# Swapping residues in a minibinder against a bacterial aldolase

The target is a bacterial 2-dehydro-3-deoxyphosphogluconate aldolase/4-hydroxy-2-oxoglutarate aldolase.

Target sequence: MKMEELFKKHKIVAVLRANSVEEAKEKALAVFEGGVHLIEITFTVPDADTVIKELSFLKEKGAIIGAGTVTSVEQCRKAVESGAEFIVSPHLDEEISQFCKEKGVFYMPGVMTPTELVKAMKLGHTILKLFPGEVVGPQFVKAMKGPFPNVKFVPTGGVNLDNVCEWFKAGVLAVGVGSALVKGTPDEVREKAKAFVEKIRGCTE

Starting binder sequence: SSSLKLRAVDEILDLMREYFEVLRQIRARGKRNGLSAEEVERRIQVERRRFWRRVREVLDRLEAEEARAQ

Here is the predicted structure of the unmutated complex.
């Protein structure tokens, strides 16, 4: 199944930050048990490539594991070699774009302006991280539909249970959720994941 | 086979849940007893090695079972 169809199906990406490999793995298991299948291990986690590799068995249960905050080809290579199924950057990076194209790995660059959007389109990317989402807002998504009807957005930054439905009403493909989902104890994370899945189902049926 | 692999994955998930519960207990006892972060980490590394040894045993069993099924 292509990554676009997985984003459309699952609608939510857990953007995971942690202070250790073991903390990251425990939180990743918790979000997955709560029903979130798209799991982005950010390169802010120490030894993030080790986390991606050690979580690979979850793929057999339907997890889709990628890498986020990828800002160099070196990090991208480590992530891909460890089994990352998608790569996310906070910015548009031509070297990462080219590397992912050569490896056949999905790349989602981050944008916040029409100029960056058009640059990403010229490189062949039509599924874009909208970042920081709390600065740009859902009105940007609505405004870009006219000139760029084939571009789809995954906003990240400031997405929470209170505003997630507003994002989907604006026509986003999926959302990326950080601290509102992945902060707290593993039990809290699992319950938040369930709450997000239920909320999104209710506003996207 | 697919069903043998899924059963092995379920076993590994159970081991991982047990492992994280043990880590939580180590951290809680370390806090109560005033252990240094270094001492807590050493105890965690012992359990991490035990976890991976148990995972290897599951994977070795799967490999043997798959060889017999073929």
């Amino acid at each position: 199944m292509k990554m676009e169809e997985l984003f459309k199906k699952h609608k939510i990406v857990a953007v995971l930050r942690a202070n250790s490999v073991e903390e990251a793995k425990e939180k990743a298991l918790a979000v997955f048990e709560g029903g979130v299948h798209l799991i982005e291990i950010t390169f802010t986690v120490p030894d993030a490539d080790t986390v991606i590799k050690e979580l690979s068995f979850l793929k057999e249960k339907g997890a889709i594991i990628g890498a986020g905050t990828v800002t160099s080809v070196e990090q991208c290579r480590k992530a891909v070699e460890s089994g990352a199924e998608f790569i996310v950057s906070p910015h548009l990076d031509e070297e990462i774009s080219q590397f992912c194209k050569e490896k056949g790995v999905f790349y989602m660059p981050g944008v916040m302006t029409p100029t960056e959007l058009v640059k990403a389109m010229k490189l062949g990317h039509t599924i874009l991280k909208l970042f920081p989402g709390e600065v740009v807002g859902p009105q940007f998504v609505k405004a870009m539909k006219g000139p760029f009807p084939n571009v789809k957005f995954v906003p990240t930054g400031g997405v929470n249970l209170d505003n997630v439905c507003e994002w989907f009403k604006a026509g986003v493909l999926a959302v990326g959720v950080g601290s509102a989902l992945v902060k707290g104890t593993p039990d809290e994370v699992r319950e938040k994941a369930k709450a997000f899945v239920e909320k999104i189902r209710g506003c996207t049926e | 086979s697919s069903s043998l692999k899924l059963r092995a994955v379920d076993e590994i998930l159970d081991l991982m849940r047990e492992y994280f519960e043990v880590l939580r207990q180590i951290r809680a006892r370390g806090k109560r007893n005033g252990l240094s972060a270094e001492e807590v980490e050493r105890r965690i590394q012992v359990e991490r090695r035990r976890f991976w040894r148990r995972v290897r045993e599951v994977l070795d069993r799967l490999e043997a079972e798959e060889a017999r099924a073929q």

Every structure and every effect on binding described here is a computational prediction, not a measurement.

## K to Y at position 5, D to S at position 10

Could these two swaps cost the binder some of its grip on the target? Yes, the predicted grip loosens sharply, and the starting design remains the incumbent.

On the binder's first helix, K5 forms a salt bridge with target E60, and D10 forms another with target K61. The variant removes both charges and cannot be placed reliably on the target. Losing the pairs may explain this, though their separate costs are unknown.

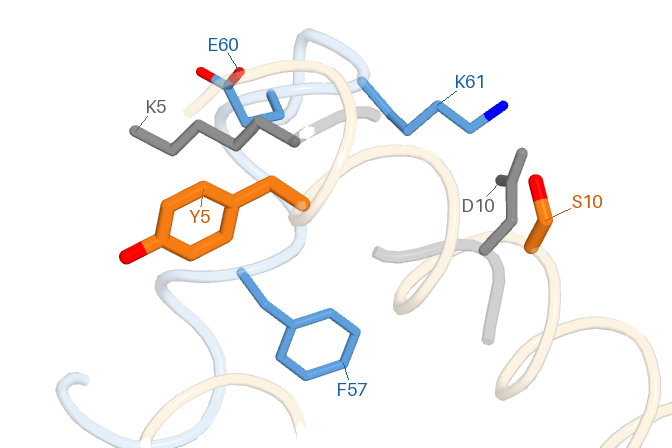
Binder K to Y at position 5 and D to S at position 10 beside target F57, E60 and K61, with old side chains gray, new ones orange and target residues blue. Only one of the repeated predictions is pictured each time, with dashes for its possible hydrogen bonds; the description keeps to bonds found in a majority of the models.

## I to L at position 12, L to Y at position 23

Is binding enhanced in this variant? No, predicted binding is greatly diminished.

In the incumbent, I12 rests against target F57 and L23 against target E22. The variant has no dependable pose. Leucine branches differently from isoleucine, and tyrosine is bulkier than leucine, so either swap could spoil the fit.

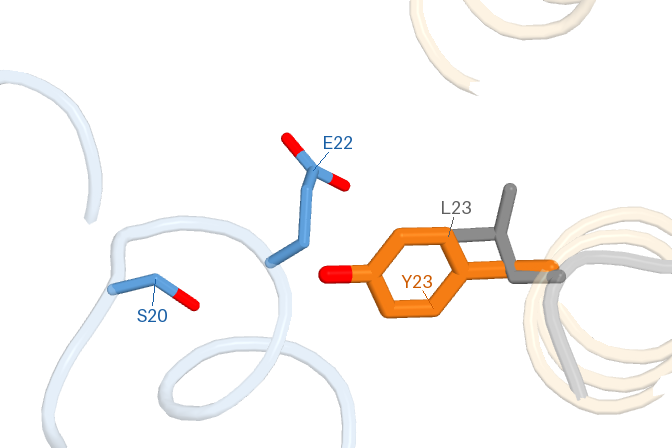
Binder L to Y at position 23 near target S20 and E22, with the variant laid onto the earlier pose.

## V to A at position 9, R to K at position 50

Say we engineer this pair into the binder. Gain, loss, or no real change? A predicted gain, and the variant becomes the incumbent.

Binder A9 touches target E60 and K61 just as valine did, while binder L13 picks up target L29. Position 50, on the second helix, has no lasting target contact with either side chain. The smaller alanine may let the first helix settle closer, but neither swap is tested alone.

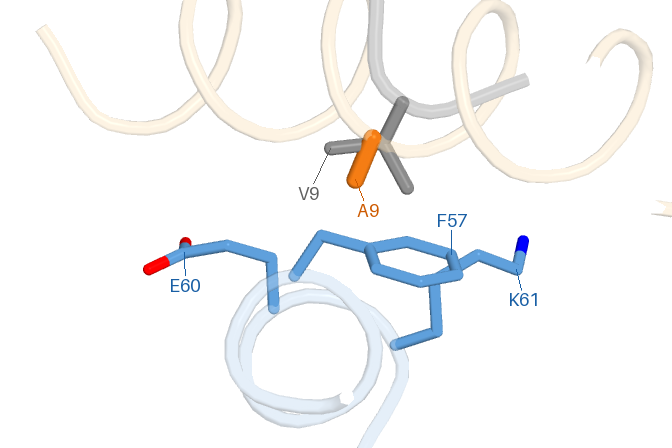
Binder V to A at position 9 beside target F57, E60 and K61.

## F to Q at position 20, E to D at position 63

What do these swaps mean for binding? It is predicted to fall steeply, so the incumbent stays.

Binder F20 lies across target E22, K25 and E26, whereas binder position 63 makes no stable contact. The variant finds no convincing placement. Plausibly this design depends on the broad ring at 20, although the swap at 63 may contribute.

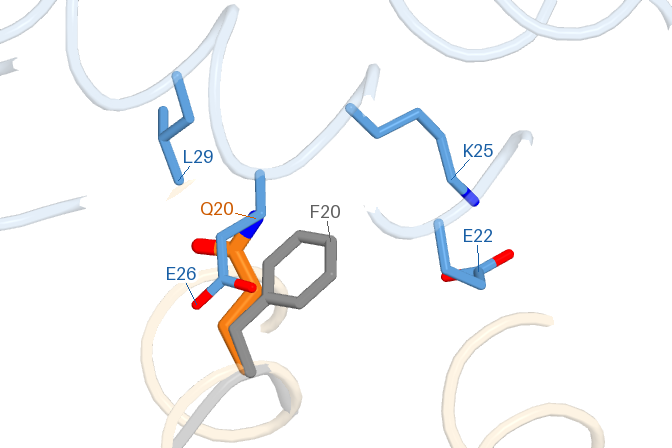
Binder F to Q at position 20 near target E22, K25, E26 and L29, with the variant laid onto the earlier pose.

## A to M at position 9, L to Y at position 13

Do these larger side chains improve complementarity with the target? No, modelled binding worsens greatly.

The incumbent's A9 sits against target E60 and K61, and its L13 against target L29, F57 and K61. These positions lie one helical turn apart, so enlarging both may crowd the interface. The variant's pose is too uncertain to show which swap is responsible.

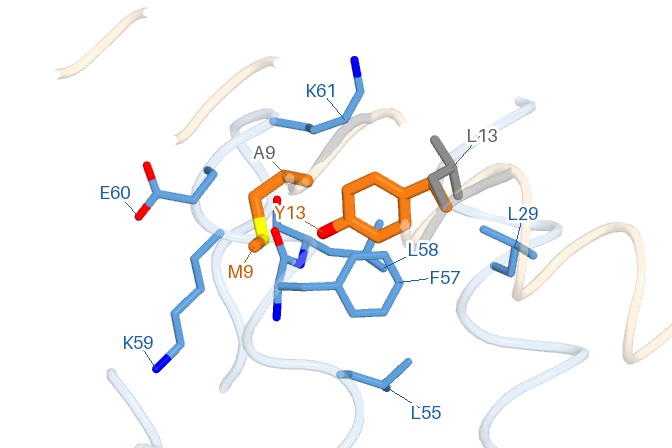
Binder A to M at position 9 and L to Y at position 13 near target L29, F57, L58, E60 and K61, with the variant laid onto the earlier pose.

## M to F at position 16, F to Q at position 20

Would this combination strengthen the binder's grip? Yes, it strengthens predicted binding and gives a new incumbent.

The binder shifts on the target. Where M16 touched target L29 and F57, F16 meets L29, A30 and E33. Binder Q20 reaches target P186, away from the old ring's site. Binder L13 trades target L29 and F57 for L58, A9 trades target E60 for F57, and L6 picks up target E60.

Glutamine at 20 was part of a large predicted loss when position 16 was methionine. The ring at 16 may supply an anchor that makes the ring at 20 dispensable.

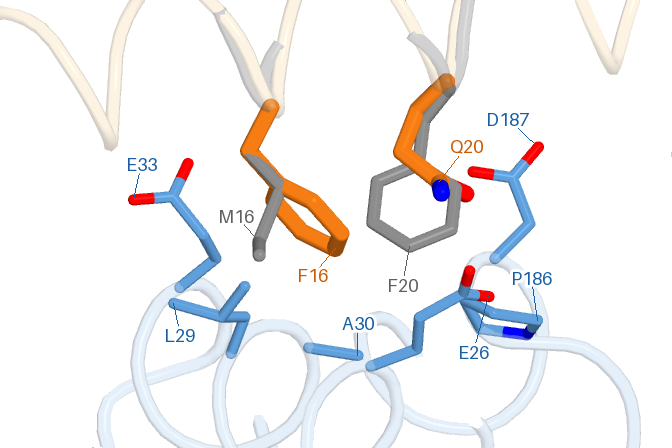
Binder M to F at position 16 and F to Q at position 20 near target L29, A30, E33, P186 and D187, with the old binder laid onto the new pose.

## Y to K at position 19

Could giving up this tyrosine cost the binder some grip? No, the computed grip tightens, and the swap is carried forward.

Binder Y19 leans on target E26 and hydrogen-bonds to it. K19 forms a salt bridge there instead, and binder Q20 gains a hydrogen bond to target D187. This swap comes alone, so it earns the credit, probably because a positive charge suits this acidic part of the target.

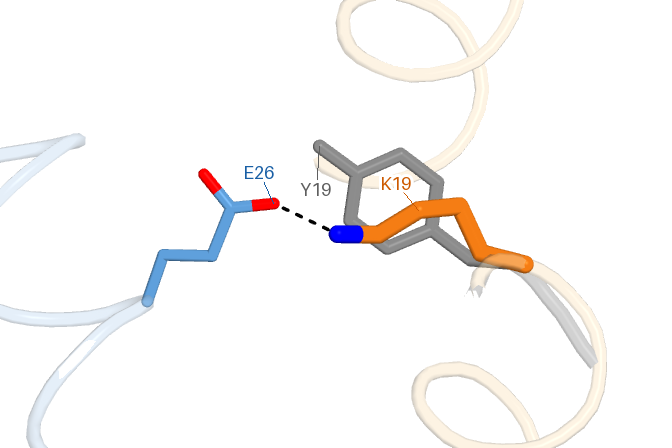
Binder Y to K at position 19 beside target E26.

## K to Y at position 5, R to F at position 48

Is binding enhanced by these two aromatic swaps? No, it is predicted to be much diminished.

Binder Y5 keeps lysine's contact with target E60 and adds S56. On the second helix, R48 loses its salt bridge to target E26, and F48 lies against target E22 instead. Binder L59 also loses touch with target F57. Removing two positive charges beside glutamates is a likely cause, but the swaps cannot be separated.

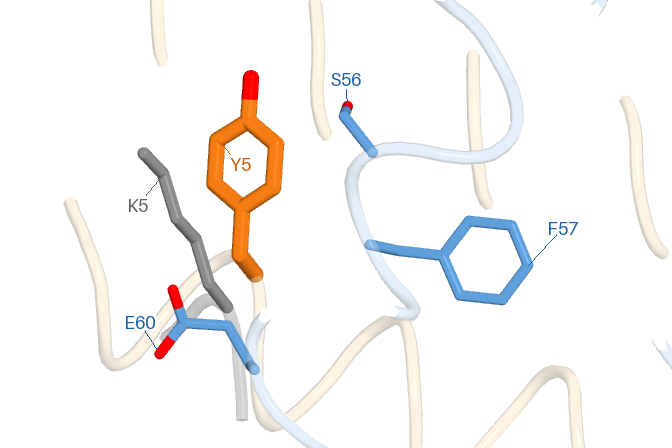
Binder K to Y at position 5 beside target S56, F57 and E60.

## K to Y at position 5, Q to Y at position 20, R to K at position 24, W to N at position 52

Suppose we build in all four swaps. Does binding gain, lose or hold steady? The prediction is a large loss.

Binder Y5 still touches target E60. Y20 lies against target P186 and D187, hydrogen-bonding to the latter, and K24 keeps arginine's salt bridge to D187. However, binder W52 covered target E22, K25 and E26, and N52 offers only a hydrogen bond to E22.

The pose moves: binder F16 exchanges target A30 and E33 for K25 and F57, and binder L13 leaves target F32. Losing the tryptophan's broad surface may outweigh the new polar contacts, though no swap is isolated.

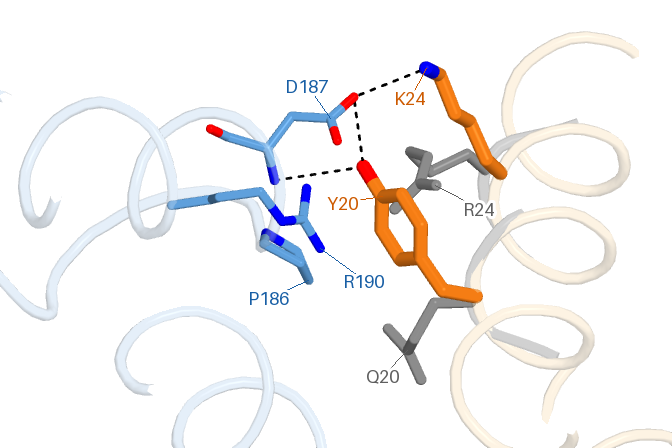
Binder Q to Y at position 20 and R to K at position 24 near target P186, D187 and R190, with the old binder laid onto the new pose.

## D to N at position 10, F to Y at position 16

How do these conservative swaps affect binding? Predicted binding is reduced, and the incumbent stands.

Binder N10 makes a hydrogen bond to target K61 where D10 had a salt bridge. Y16 keeps target L29 and E33 but loses A30, and binder L13 slips off target F32. The missing charge could be responsible, as could a hydroxyl in a largely nonpolar spot.

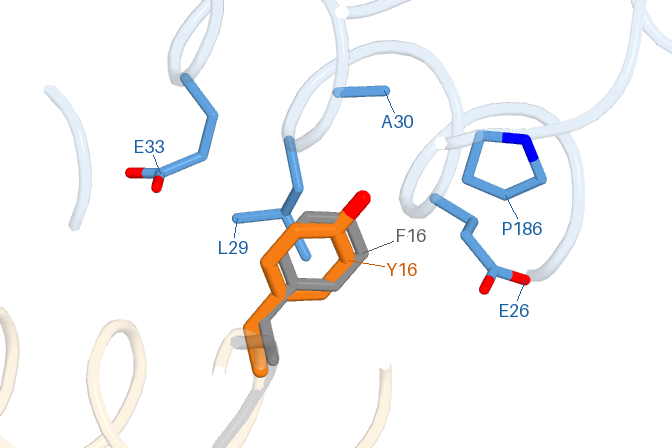
Binder F to Y at position 16 near target E26, L29, A30, E33 and P186.

## L to V at position 6, E to A at position 21, L to V at position 23, D to A at position 60

Does this set improve the fit to the target? Yes, predicted binding improves, and all four swaps join the incumbent.

Binder V6 only grazes target E60, which L6 pressed against, and binder L59 loses target F57. Binder positions 21, 23 and 60 have no persistent target contact before or after. The contacts do not explain the gain. Shedding two negative charges might help against an acidic surface, but that is conjecture.

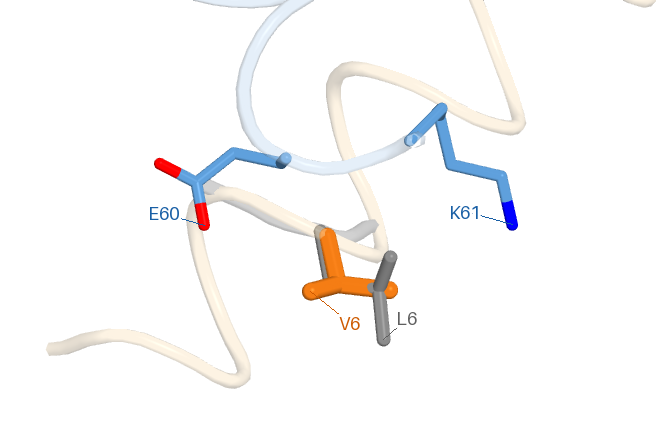
Binder L to V at position 6 beside target E60 and K61.

## F to M at position 16

Would a return to methionine strengthen the grip? No, the modelled grip weakens greatly.

Of the three target residues under binder F16, M16 retains only L29. The pose shifts, loosening the packing of binder A9 and D10 on target K61 and of binder L13 on target F32. New contacts, including a salt bridge from binder R27 to target D187, do not compensate. This lone swap shows that phenylalanine matters here, probably as a rigid anchor for the helix.

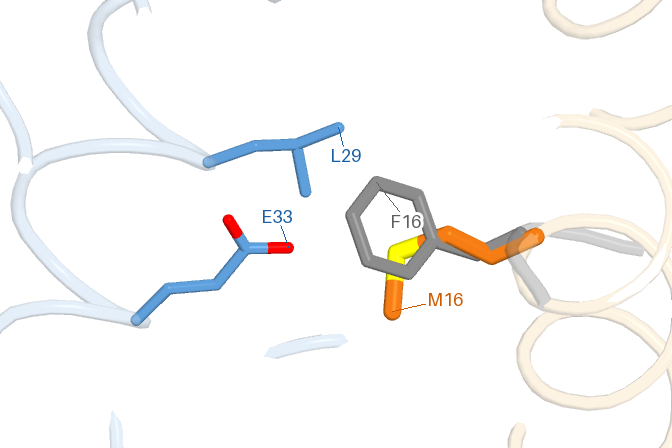
Binder F to M at position 16 near target L29 and E33, with the old binder laid onto the new pose.

## V to P at position 6, I to E at position 12, K to Q at position 19, R to K at position 27

Could these four swaps loosen the binder's hold? Yes, the predicted hold is far weaker.

No trustworthy pose emerges. Binder V6 and R27 only brush target E60 and T185, respectively, but proline tends to disrupt a helix. Binder E12 puts a charge where isoleucine met target F57, and Q19 cannot keep the salt bridge to target E26. Any of these could contribute.

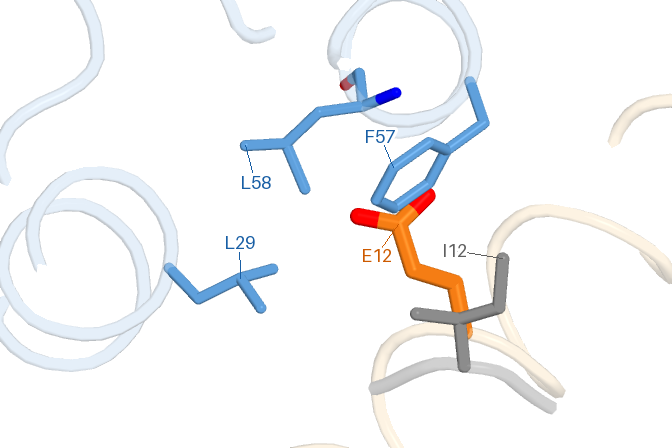
Binder I to E at position 12 near target L29, F57 and L58, with the variant laid onto the earlier pose.

## S to K at position 2, I to V at position 12

Does this variant enhance binding? No, predicted binding is essentially unaltered, and the incumbent is kept.

Binder position 2 only skims target E60, whether serine or lysine. V12 preserves the contact with target F57, which binder L59 also regains. Valine shares isoleucine's branching near the backbone, which may be why it fits.

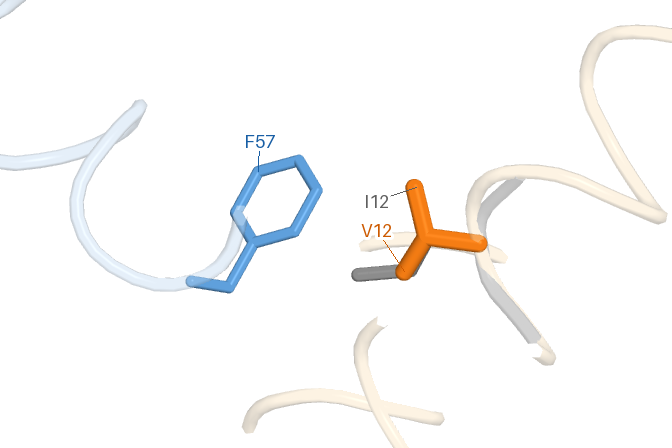
Binder I to V at position 12 beside target F57.

## I to V at position 12, R to E at position 29

Say we pair this valine with a charge reversal. Gain, loss, or no real change? No real change is predicted, and neither swap is adopted.

Binder V12 and L59 again touch target F57. Binder position 29 has no regular target contact with either charge, which probably explains its tolerance.

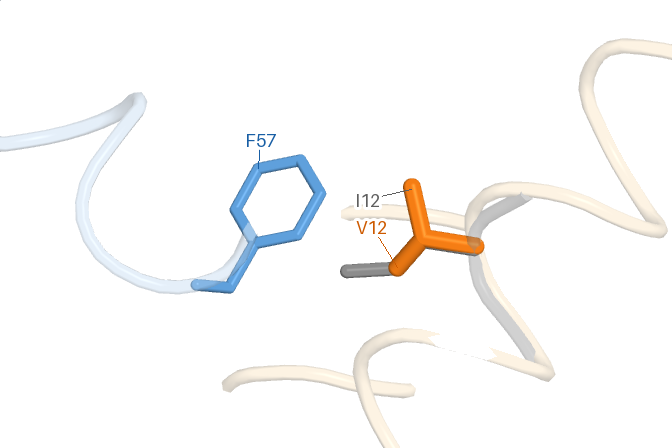
Binder I to V at position 12 next to target F57.

## L to A at position 13, W to R at position 52

What is the consequence for binding? It is predicted to drop sharply, leaving the incumbent in place.

Binder L13 nestles among target F32, L58 and K61, while binder W52 spans target E22, K25 and E26. The variant cannot be positioned with confidence. Alanine probably leaves a gap, and arginine, despite the nearby glutamates, may be a poor substitute for a broad ring. Their individual effects are unknown.

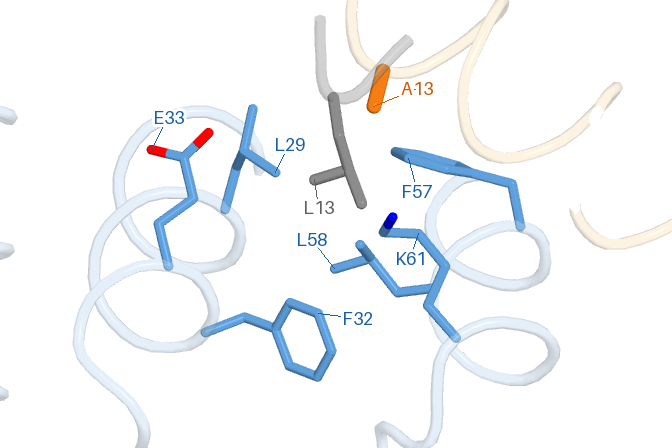
Binder L to A at position 13 near target L29, F32, E33, F57, L58 and K61.

## The best design

The overall best is the incumbent established by the swaps at positions 6, 21, 23 and 60. It also carries A9, F16, K19, Q20 and K50. Its predicted binding is far better than the starting design's, and its interface is modelled with confidence.

Final binder sequence: SSSLKVRAADEILDLFREKQAVVRQIRARGKRNGLSAEEVERRIQVERRKFWRRVREVLARLEAEEARAQ

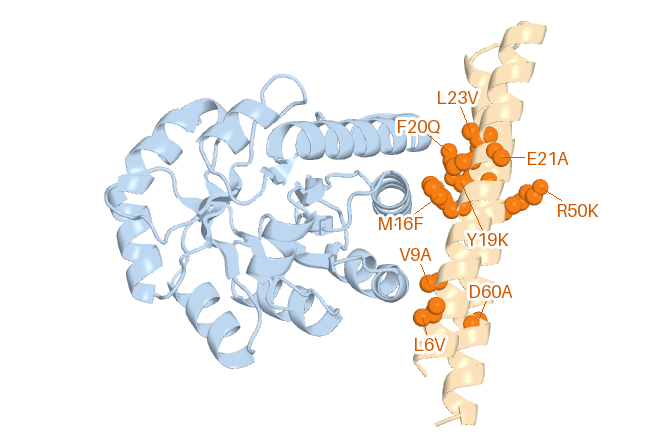
The final complex, with the target pale blue, the binder pale orange and side chains that differ from the start as orange spheres.

## What this target wants from a binder

The predictions favor a nonpolar core on the binder's first helix: a small A9 by target F57 and K61, isoleucine or valine at 12 against F57, and L13 among target F32, L58 and K61. Phenylalanine at 16, over target L29, A30 and E33, has the most direct support. From the second helix, binder F51 meets target L29, and W52 covers target E22, K25 and E26.

Around that core, they favor complementary charges: binder K19 and R48 for target E26, R17 for target E33, R24 for target D187, and D10 for target K61. Only K19 is tested alone. Binder Q20 hydrogen-bonds to target D187, but fares well only alongside F16.

In this final pose, the predictions argue against methionine at 16. More tentatively, because the swaps come in groups, they disfavor tyrosine at 5, proline at 6, a charge at 12, resizing L13, replacing W52, and removing the charges at 10, 19 or 48.